The target was a ubiquinol-cytochrome C chaperone family protein from an unclassified Sphingomonas, or possibly one domain of it. Its site was largely helical, with hydrophobic side chains lying among charged ones.

Target sequence: MTSLFARLRSGAPLSSAAYDPAVNIARSSHWYRAGEIPDTMDGRFAVLATVLALVTLRIEDGGDEYRTAAVTLTEAFITDMDAQMREQGFDATLGKQVRHLVGSLASRIDRWRRAMAGEGDWNDTVRRSLYRDDPVGDQALAHSAGECRALADRLAALDVDAVIAGRWS

Starting 70-residue minibinder: DEEDEEDEAGNESEEDREFRLLAKRFHAILEAIRIFFLPRFKSKKAKEELMQEINQNQQEFDEYAEEHRQ

Predicted complex (target, then binder):
């Protein structure tokens, strides 16, 4: 097995078969139009982290034997974010920024876990995950809440192996 | 220190710069795994396996870092 360090040393991007479909969903224009999420680095991160949180929760629901897939998905996310920041010339605070991004993802996973269990308000979870402190209109919030529900339902209907393999769109 | 101080590294070669950036990426990812994912697995076996992977990765990095210094 190729370790994380060996993969990083090779210079090839870390990959997960589930990462590209998650990115494709997060790049869908409807988030930024009907959903009114700002099409900025922060907005795009919020959408991607939300999608990844739902995918991670689906993988966790498959059982602890799939823990490597969840870790590998997060590695792909970190590597992609690191590569994007390096291309834009960010350098001196990279470790702090990566830690903040991962912490933000972990916080989303915890909040969405409660929402999926019926322990949190769905619309409040959507608002905090995608909009944070920004104002959002009722129609935009309803749009994004419906899309998150549809994505969660779609992932739940798939075998966990199909999710990990990226066969879910 | 959490910041990369270019002035202190004044005569850093390309190889030294690449090593430093690799080390930052590696440790950021490994720390994130240890802090955020290790507690999420409920199985004792899964936690032990992840901990062993973390330790093995750190050992591999340490060996590479020693070779770089030589």
């Amino acid at each position: 097995m190729t370790s994380l360090f060996a993969r990083l040393r090779s210079g090839a991007p870390l990959s997960s078969a589930a990462y590209d479909p998650a990115v494709n969903i997060a790049r869908s224009s409807h988030w930024y139009r009907a959903g009114e999420i700002p099409d900025t680095m922060d907005g795009r991160f919020a959408v991607l982290a939300t999608v990844l949180a739902l995918v991670t929760l689906r993988i966790e629901d498959g059982g602890d034997e799939y823990r490597t897939a969840a870790v590998t998905l997060t590695e792909a996310f970190i590597t992609d974010m690191d590569a994007q920041m390096r291309e834009q010339g960010f350098d001196a605070t990279l470790g702090k920024q990566v830690r903040h991004l991962v912490g933000s993802l972990a916080s989303r996973i915890d909040r969405w876990r409660r929402a999926m269990a019926g322990e949190g308000d769905w619309n409040d979870t959507v608002r905090r995950s995608l909009y944070r402190d920004d104002p959002v209109g009722d129609q935009a919030l309803a749009h994004s809440a419906g899309e998150c529900r549809a994505l969660a339902d779609r992932l739940a209907a798939l075998d966990v192996d199909a999710v990990i393999a990226g066969r879910w769109s | 220190d959490e910041e990369d101080e270019e002035d202190e590294a004044g005569n850093e070669s390309e190889e030294d710069r690449e090593f430093r950036l690799l080390a930052k990426r590696f440790h950021a990812i490994l720390e994130a795994i240890r802090i955020f994912f290790l507690p999420r697995f409920k199985s004792k076996k899964a936690k032990e396996e992840l901990m062993q992977e973390i330790n093995q990765n750190q050992q591999e990095f340490d060996e590479y870092a020693e070779e770089h210094r030589q």

All structures and outcomes here were computed rather than measured, and remain unverified predictions. Each design made substitutions in the parent, the best binder up to that point, and was compared with it.

## Design 1: N57M

Binder N57, in helix 2, hydrogen-bonded to the backbone of target L4 and F5. With N57M, predicted binding was weaker. The binder could not be placed reliably, perhaps because methionine lacks the amide that made those bonds.

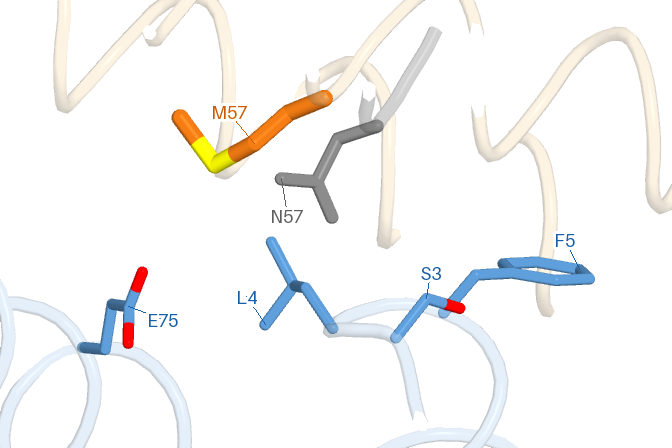
N57M near target S3, L4 and F5, with the old side chain gray, the new one orange and target residues blue. Here and below, any dashes link polar atoms that lie close in one sampled model; the text goes by what most predictions agree on, which may be fewer bonds.

## Design 2: L50Y and F61V

These helix 2 substitutions replaced a leucine resting on target R67 and a phenylalanine against target F5. The modelled interaction got weaker. No dependable structure emerged, and the effects of added bulk at 50 and a lost ring at 61 could not be separated.

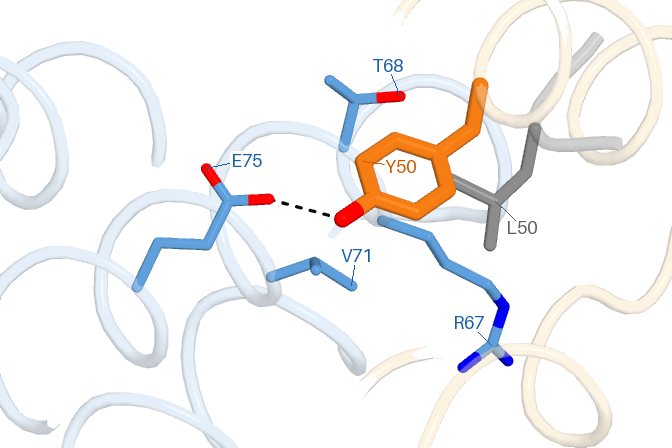
L50Y near target R67 and V71.

## Design 3: E31D and A32L

In binder helix 1, E31 formed a salt bridge with target R99, and A32 touched target V102. E31D with A32L left predicted binding about the same, so the parent stayed. D31 kept the bridge and L32 also reached target T74, but the binder shifted, possibly offsetting new contacts with losses elsewhere.

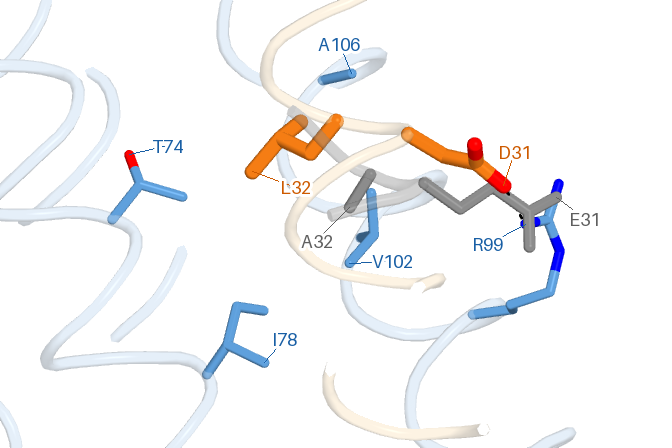
E31D and A32L with target T74, R99 and V102.

## Design 4: I29K and F36S

Both substitutions removed hydrophobic side chains from helix 1: I29 lay against target L4, L8 and I78, and F36 against target V102, G103 and A106. Predicted binding was far weaker, with no reliable placement. Burying a lysine charge and removing a large nonpolar surface were both plausible costs.

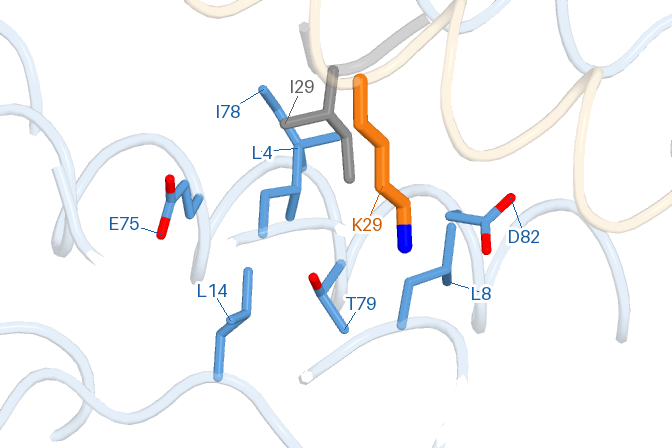
I29K among target L4, L8 and I78.

## Design 5: R25L

Binder R25, in helix 1, touched target L8 and formed a salt bridge with target D82, close to the positive target R86. R25L made the modelled interaction stronger and was carried forward. Leucine packed against target L8 and D82, suggesting that nonpolar contact and relief from repulsion outweighed the lost bridge.

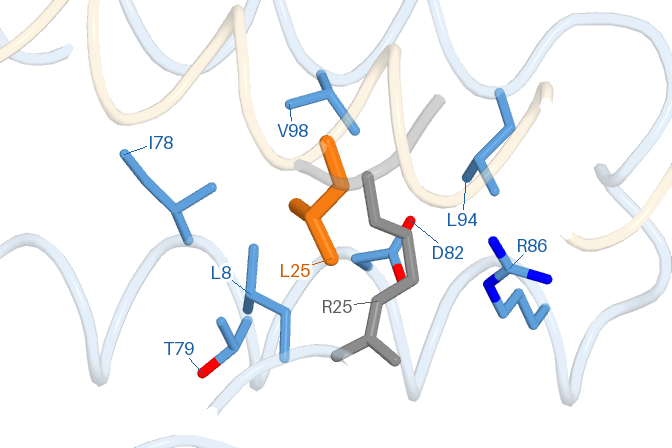
R25L with target L8, D82 and R86.

## Design 6: L22F

Binder L22, in helix 1, contacted target F5, L8 and R9. Predicted binding was essentially unchanged by L22F, and the parent remained. The ring met the same three residues, so its extra size apparently added little.

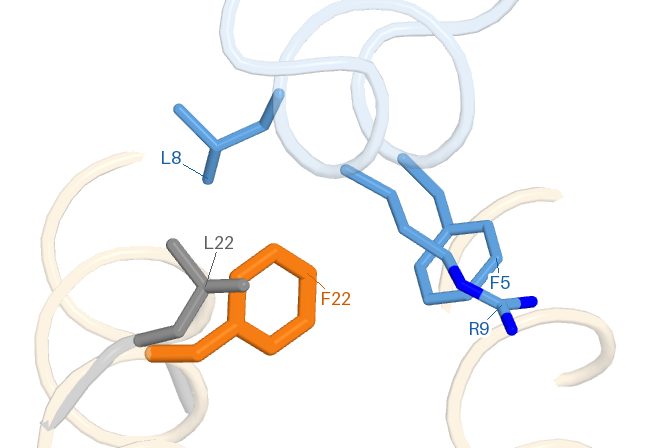
L22F against target F5, L8 and R9.

## Design 7: E49Q and F61I

In the parent's helix 2, E49 had no consistent partner, while F61 lay against target F5. With E49Q and F61I, the modelled interaction got far weaker and the complex became uncertain. Both designs lacking F61 fared poorly, hinting that its ring mattered, though neither changed it alone.

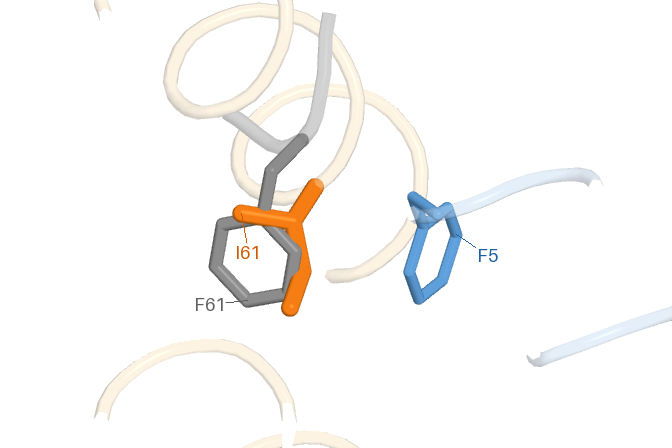
F61I beside target F5.

## Design 8: E6S and F36D

Binder loop residue E6 only grazed target A92 and T93, whereas F36 covered target V102 and A106. E6S with F36D gave weaker predicted binding. S6 had no lasting contact and D36 reached only target A106, where a short, charged side chain probably suited the nonpolar surface poorly.

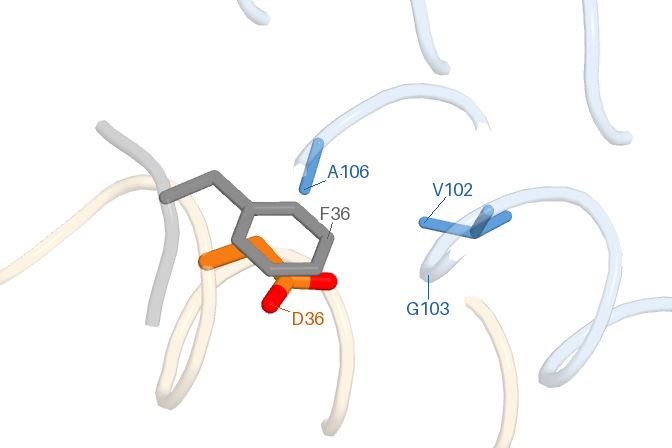
F36D near target V102, G103 and A106.

## Design 9: F41L

Binder F41, in the loop between the helices, leaned on target R67. Predicted binding was stronger with F41L, which joined the parent. Leucine touched both target D64 and R67, perhaps fitting this edge of the site more easily than a rigid ring.

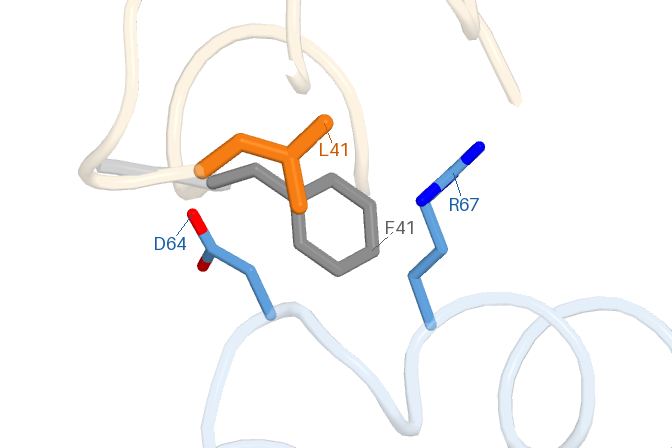
F41L with target D64 and R67.

## Design 10: F26M and A46G

Binder F26, in helix 1, met target L4 and F5, and A46, in helix 2, met target D64. After F26M and A46G, the modelled interaction was far weaker. M26 kept both partners and added target L8, while G46 lost its contact. These changes hardly explained so large a drop, although glycine may have loosened the helix or the ring may have fitted better.

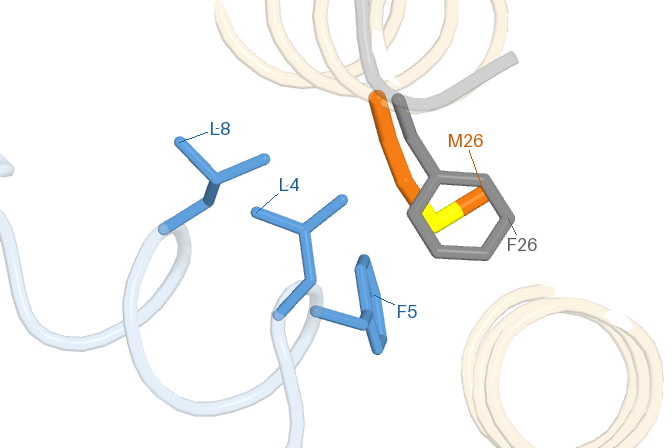
F26M with target L4, F5 and L8.

## Design 11: F37H

Binder F37, in helix 1, sat among target T56, A70, V71 and T74. F37H strengthened predicted binding and was kept. Histidine retained all but the first contact and hydrogen-bonded to target T74, so a ring able to pair with that hydroxyl likely suited this spot.

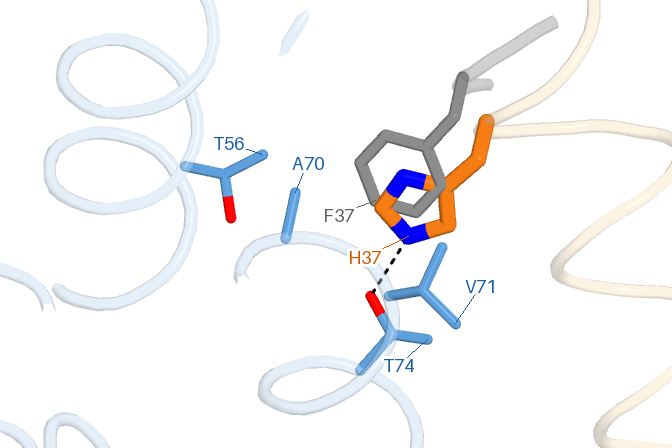
F37H among target T56, A70, V71 and T74.

## Design 12: L22F and K24N

L22F returned at the position facing target F5, L8 and R9, alongside K24N, which replaced a helix 1 lysine with no regular partner. The modelled interaction got stronger, and both were adopted. F22 kept the same neighbors, while N24 reached target G95. L22F alone had been neutral in an earlier parent, which pointed to K24N or the combination.

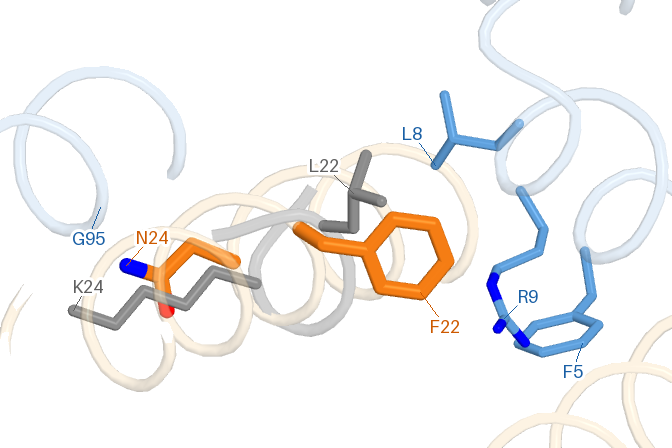
L22F and K24N with target F5, L8, R9 and G95.

## Design 13: E18D and N57H

Binder E18, in helix 1, formed a salt bridge with target R86, and N57 bonded to the backbone of target L4 and F5. Predicted binding weakened with E18D and N57H. The shorter D18 lost the bridge, and H57 kept only the bond to target L4. Either loss could have been responsible.

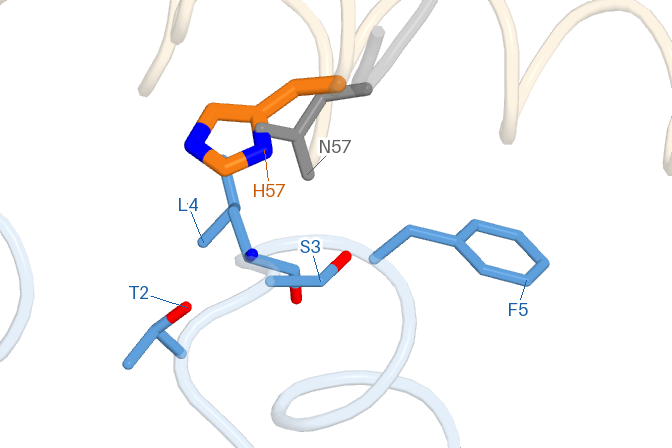
N57H near target S3, L4 and F5.

## Design 14: F36I and R40H

In helix 1, binder F36 now touched target L105, A106 and I109, while R40 paired with target E60 but lay against the like-charged target R113. F36I with R40H made predicted binding stronger, giving a new parent. I36 preserved the hydrophobic contacts and H40 hydrogen-bonded to target R113. Better fit or less repulsion may have helped, but neither substitution was tested alone.

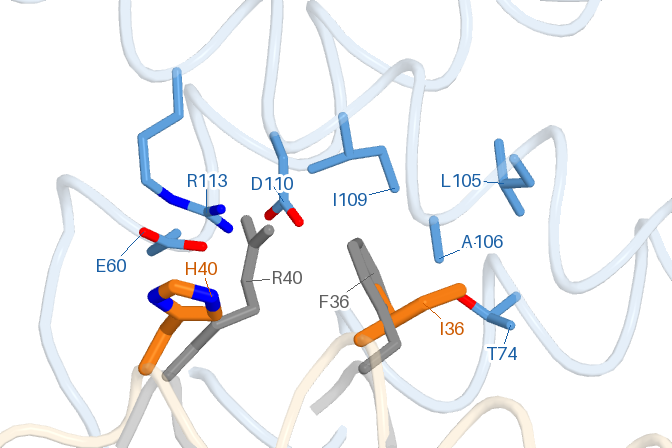
F36I and R40H with target E60, L105, A106, I109 and R113.

## Design 15: K42V and E60L

Binder loop residue K42 bonded through its backbone to target D64, and binder E60, in helix 2, hydrogen-bonded to target S3 and touched target F5. The modelled interaction held steady with K42V and E60L, and neither was kept. V42 retained the backbone bond, which needs no particular side chain. L60 lost the bond to target S3, apparently at little cost.

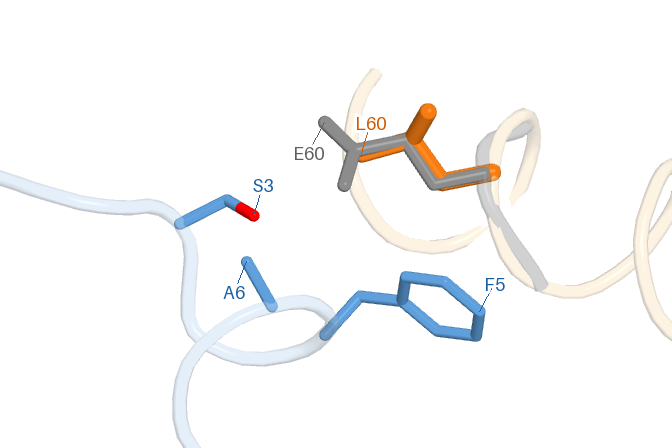
E60L near target S3, F5 and A6.

## Design 16: H40R and N57S

H40R and N57S replaced residues hydrogen-bonded to target R113 and the target L4 and F5 backbone, respectively. Predicted binding was comparable, leaving the parent in place. R40 again bridged to target E60, perhaps balancing repulsion from target R113. S57 kept the bond to target F5, suggesting that a small polar residue could serve.

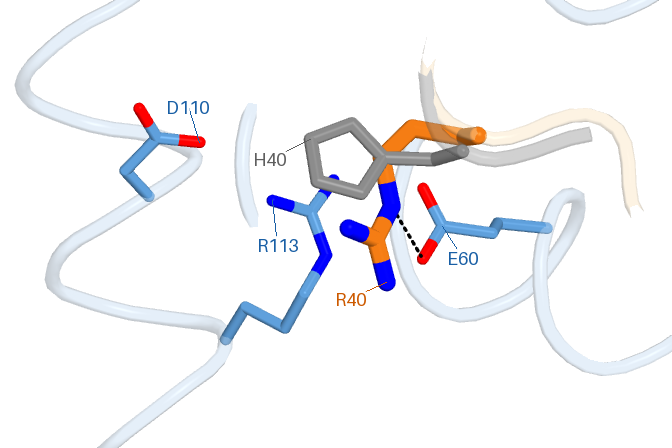
H40R with target E60, D110 and R113.

## Design 17: E3R

Binder E3, in the N-terminal loop, had no persistent target contact. Reversing its charge with E3R left the modelled interaction much the same, and the substitution was not retained. Arginine found no partner either, probably because it lay away from the interface.

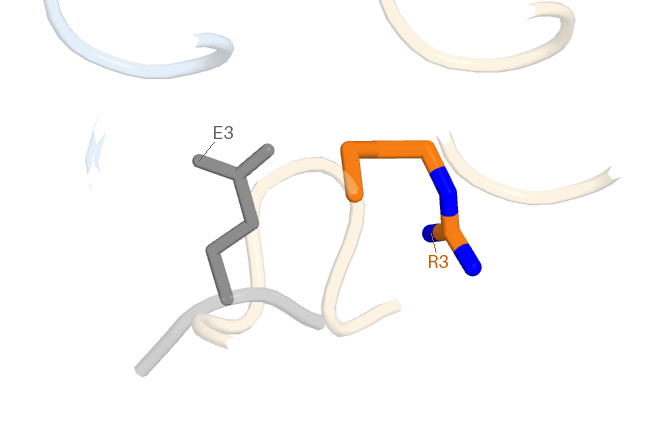
E3R, with the old binder overlaid on the new pose and no target residue near enough to draw.

## The best design and what the predictions favored

Design 14 was the best overall, with far stronger predicted binding than the start. It carried L22F, K24N, R25L, F36I, F37H, R40H and F41L.

Final sequence: DEEDEEDEAGNESEEDREFRLFANLFHAILEAIRIIHLPHLKSKKAKEELMQEINQNQQEFDEYAEEHRQ

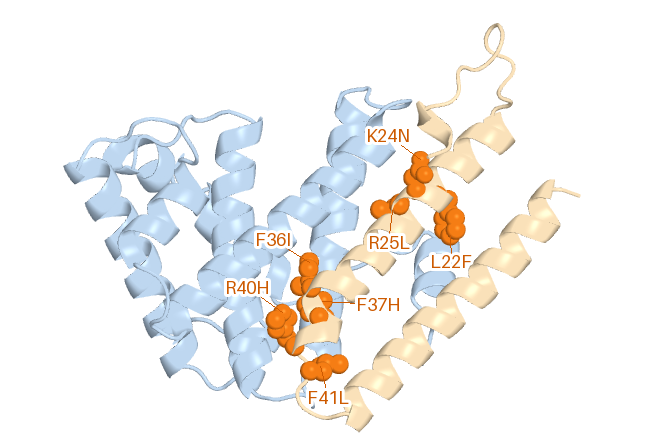
The final complex, with the target pale blue, the binder pale orange and side chains differing from the start as orange spheres.

The predictions favored a hydrophobic helix 1 face, with binder positions 22, 25, 26 and 29 covering target L4, F5, L8 and I78, and a nonpolar residue at 36 against target L105, A106 and I109. They also favored leucine at 41 and, less certainly, aromatic rings at 26 and 61 beside target F5.

Polar residues were favored where they had a partner: histidine at 37 for target T74, and a compact hydrogen-bonding side chain at 57 for the target backbone. Position 40 appeared to accept histidine or arginine.

The modelled results argued against arginine at 25 and methionine at 57. Paired substitutions also cautioned against charge at 29 or 36, serine at 36, glycine at 46, and shortening the acid at 18.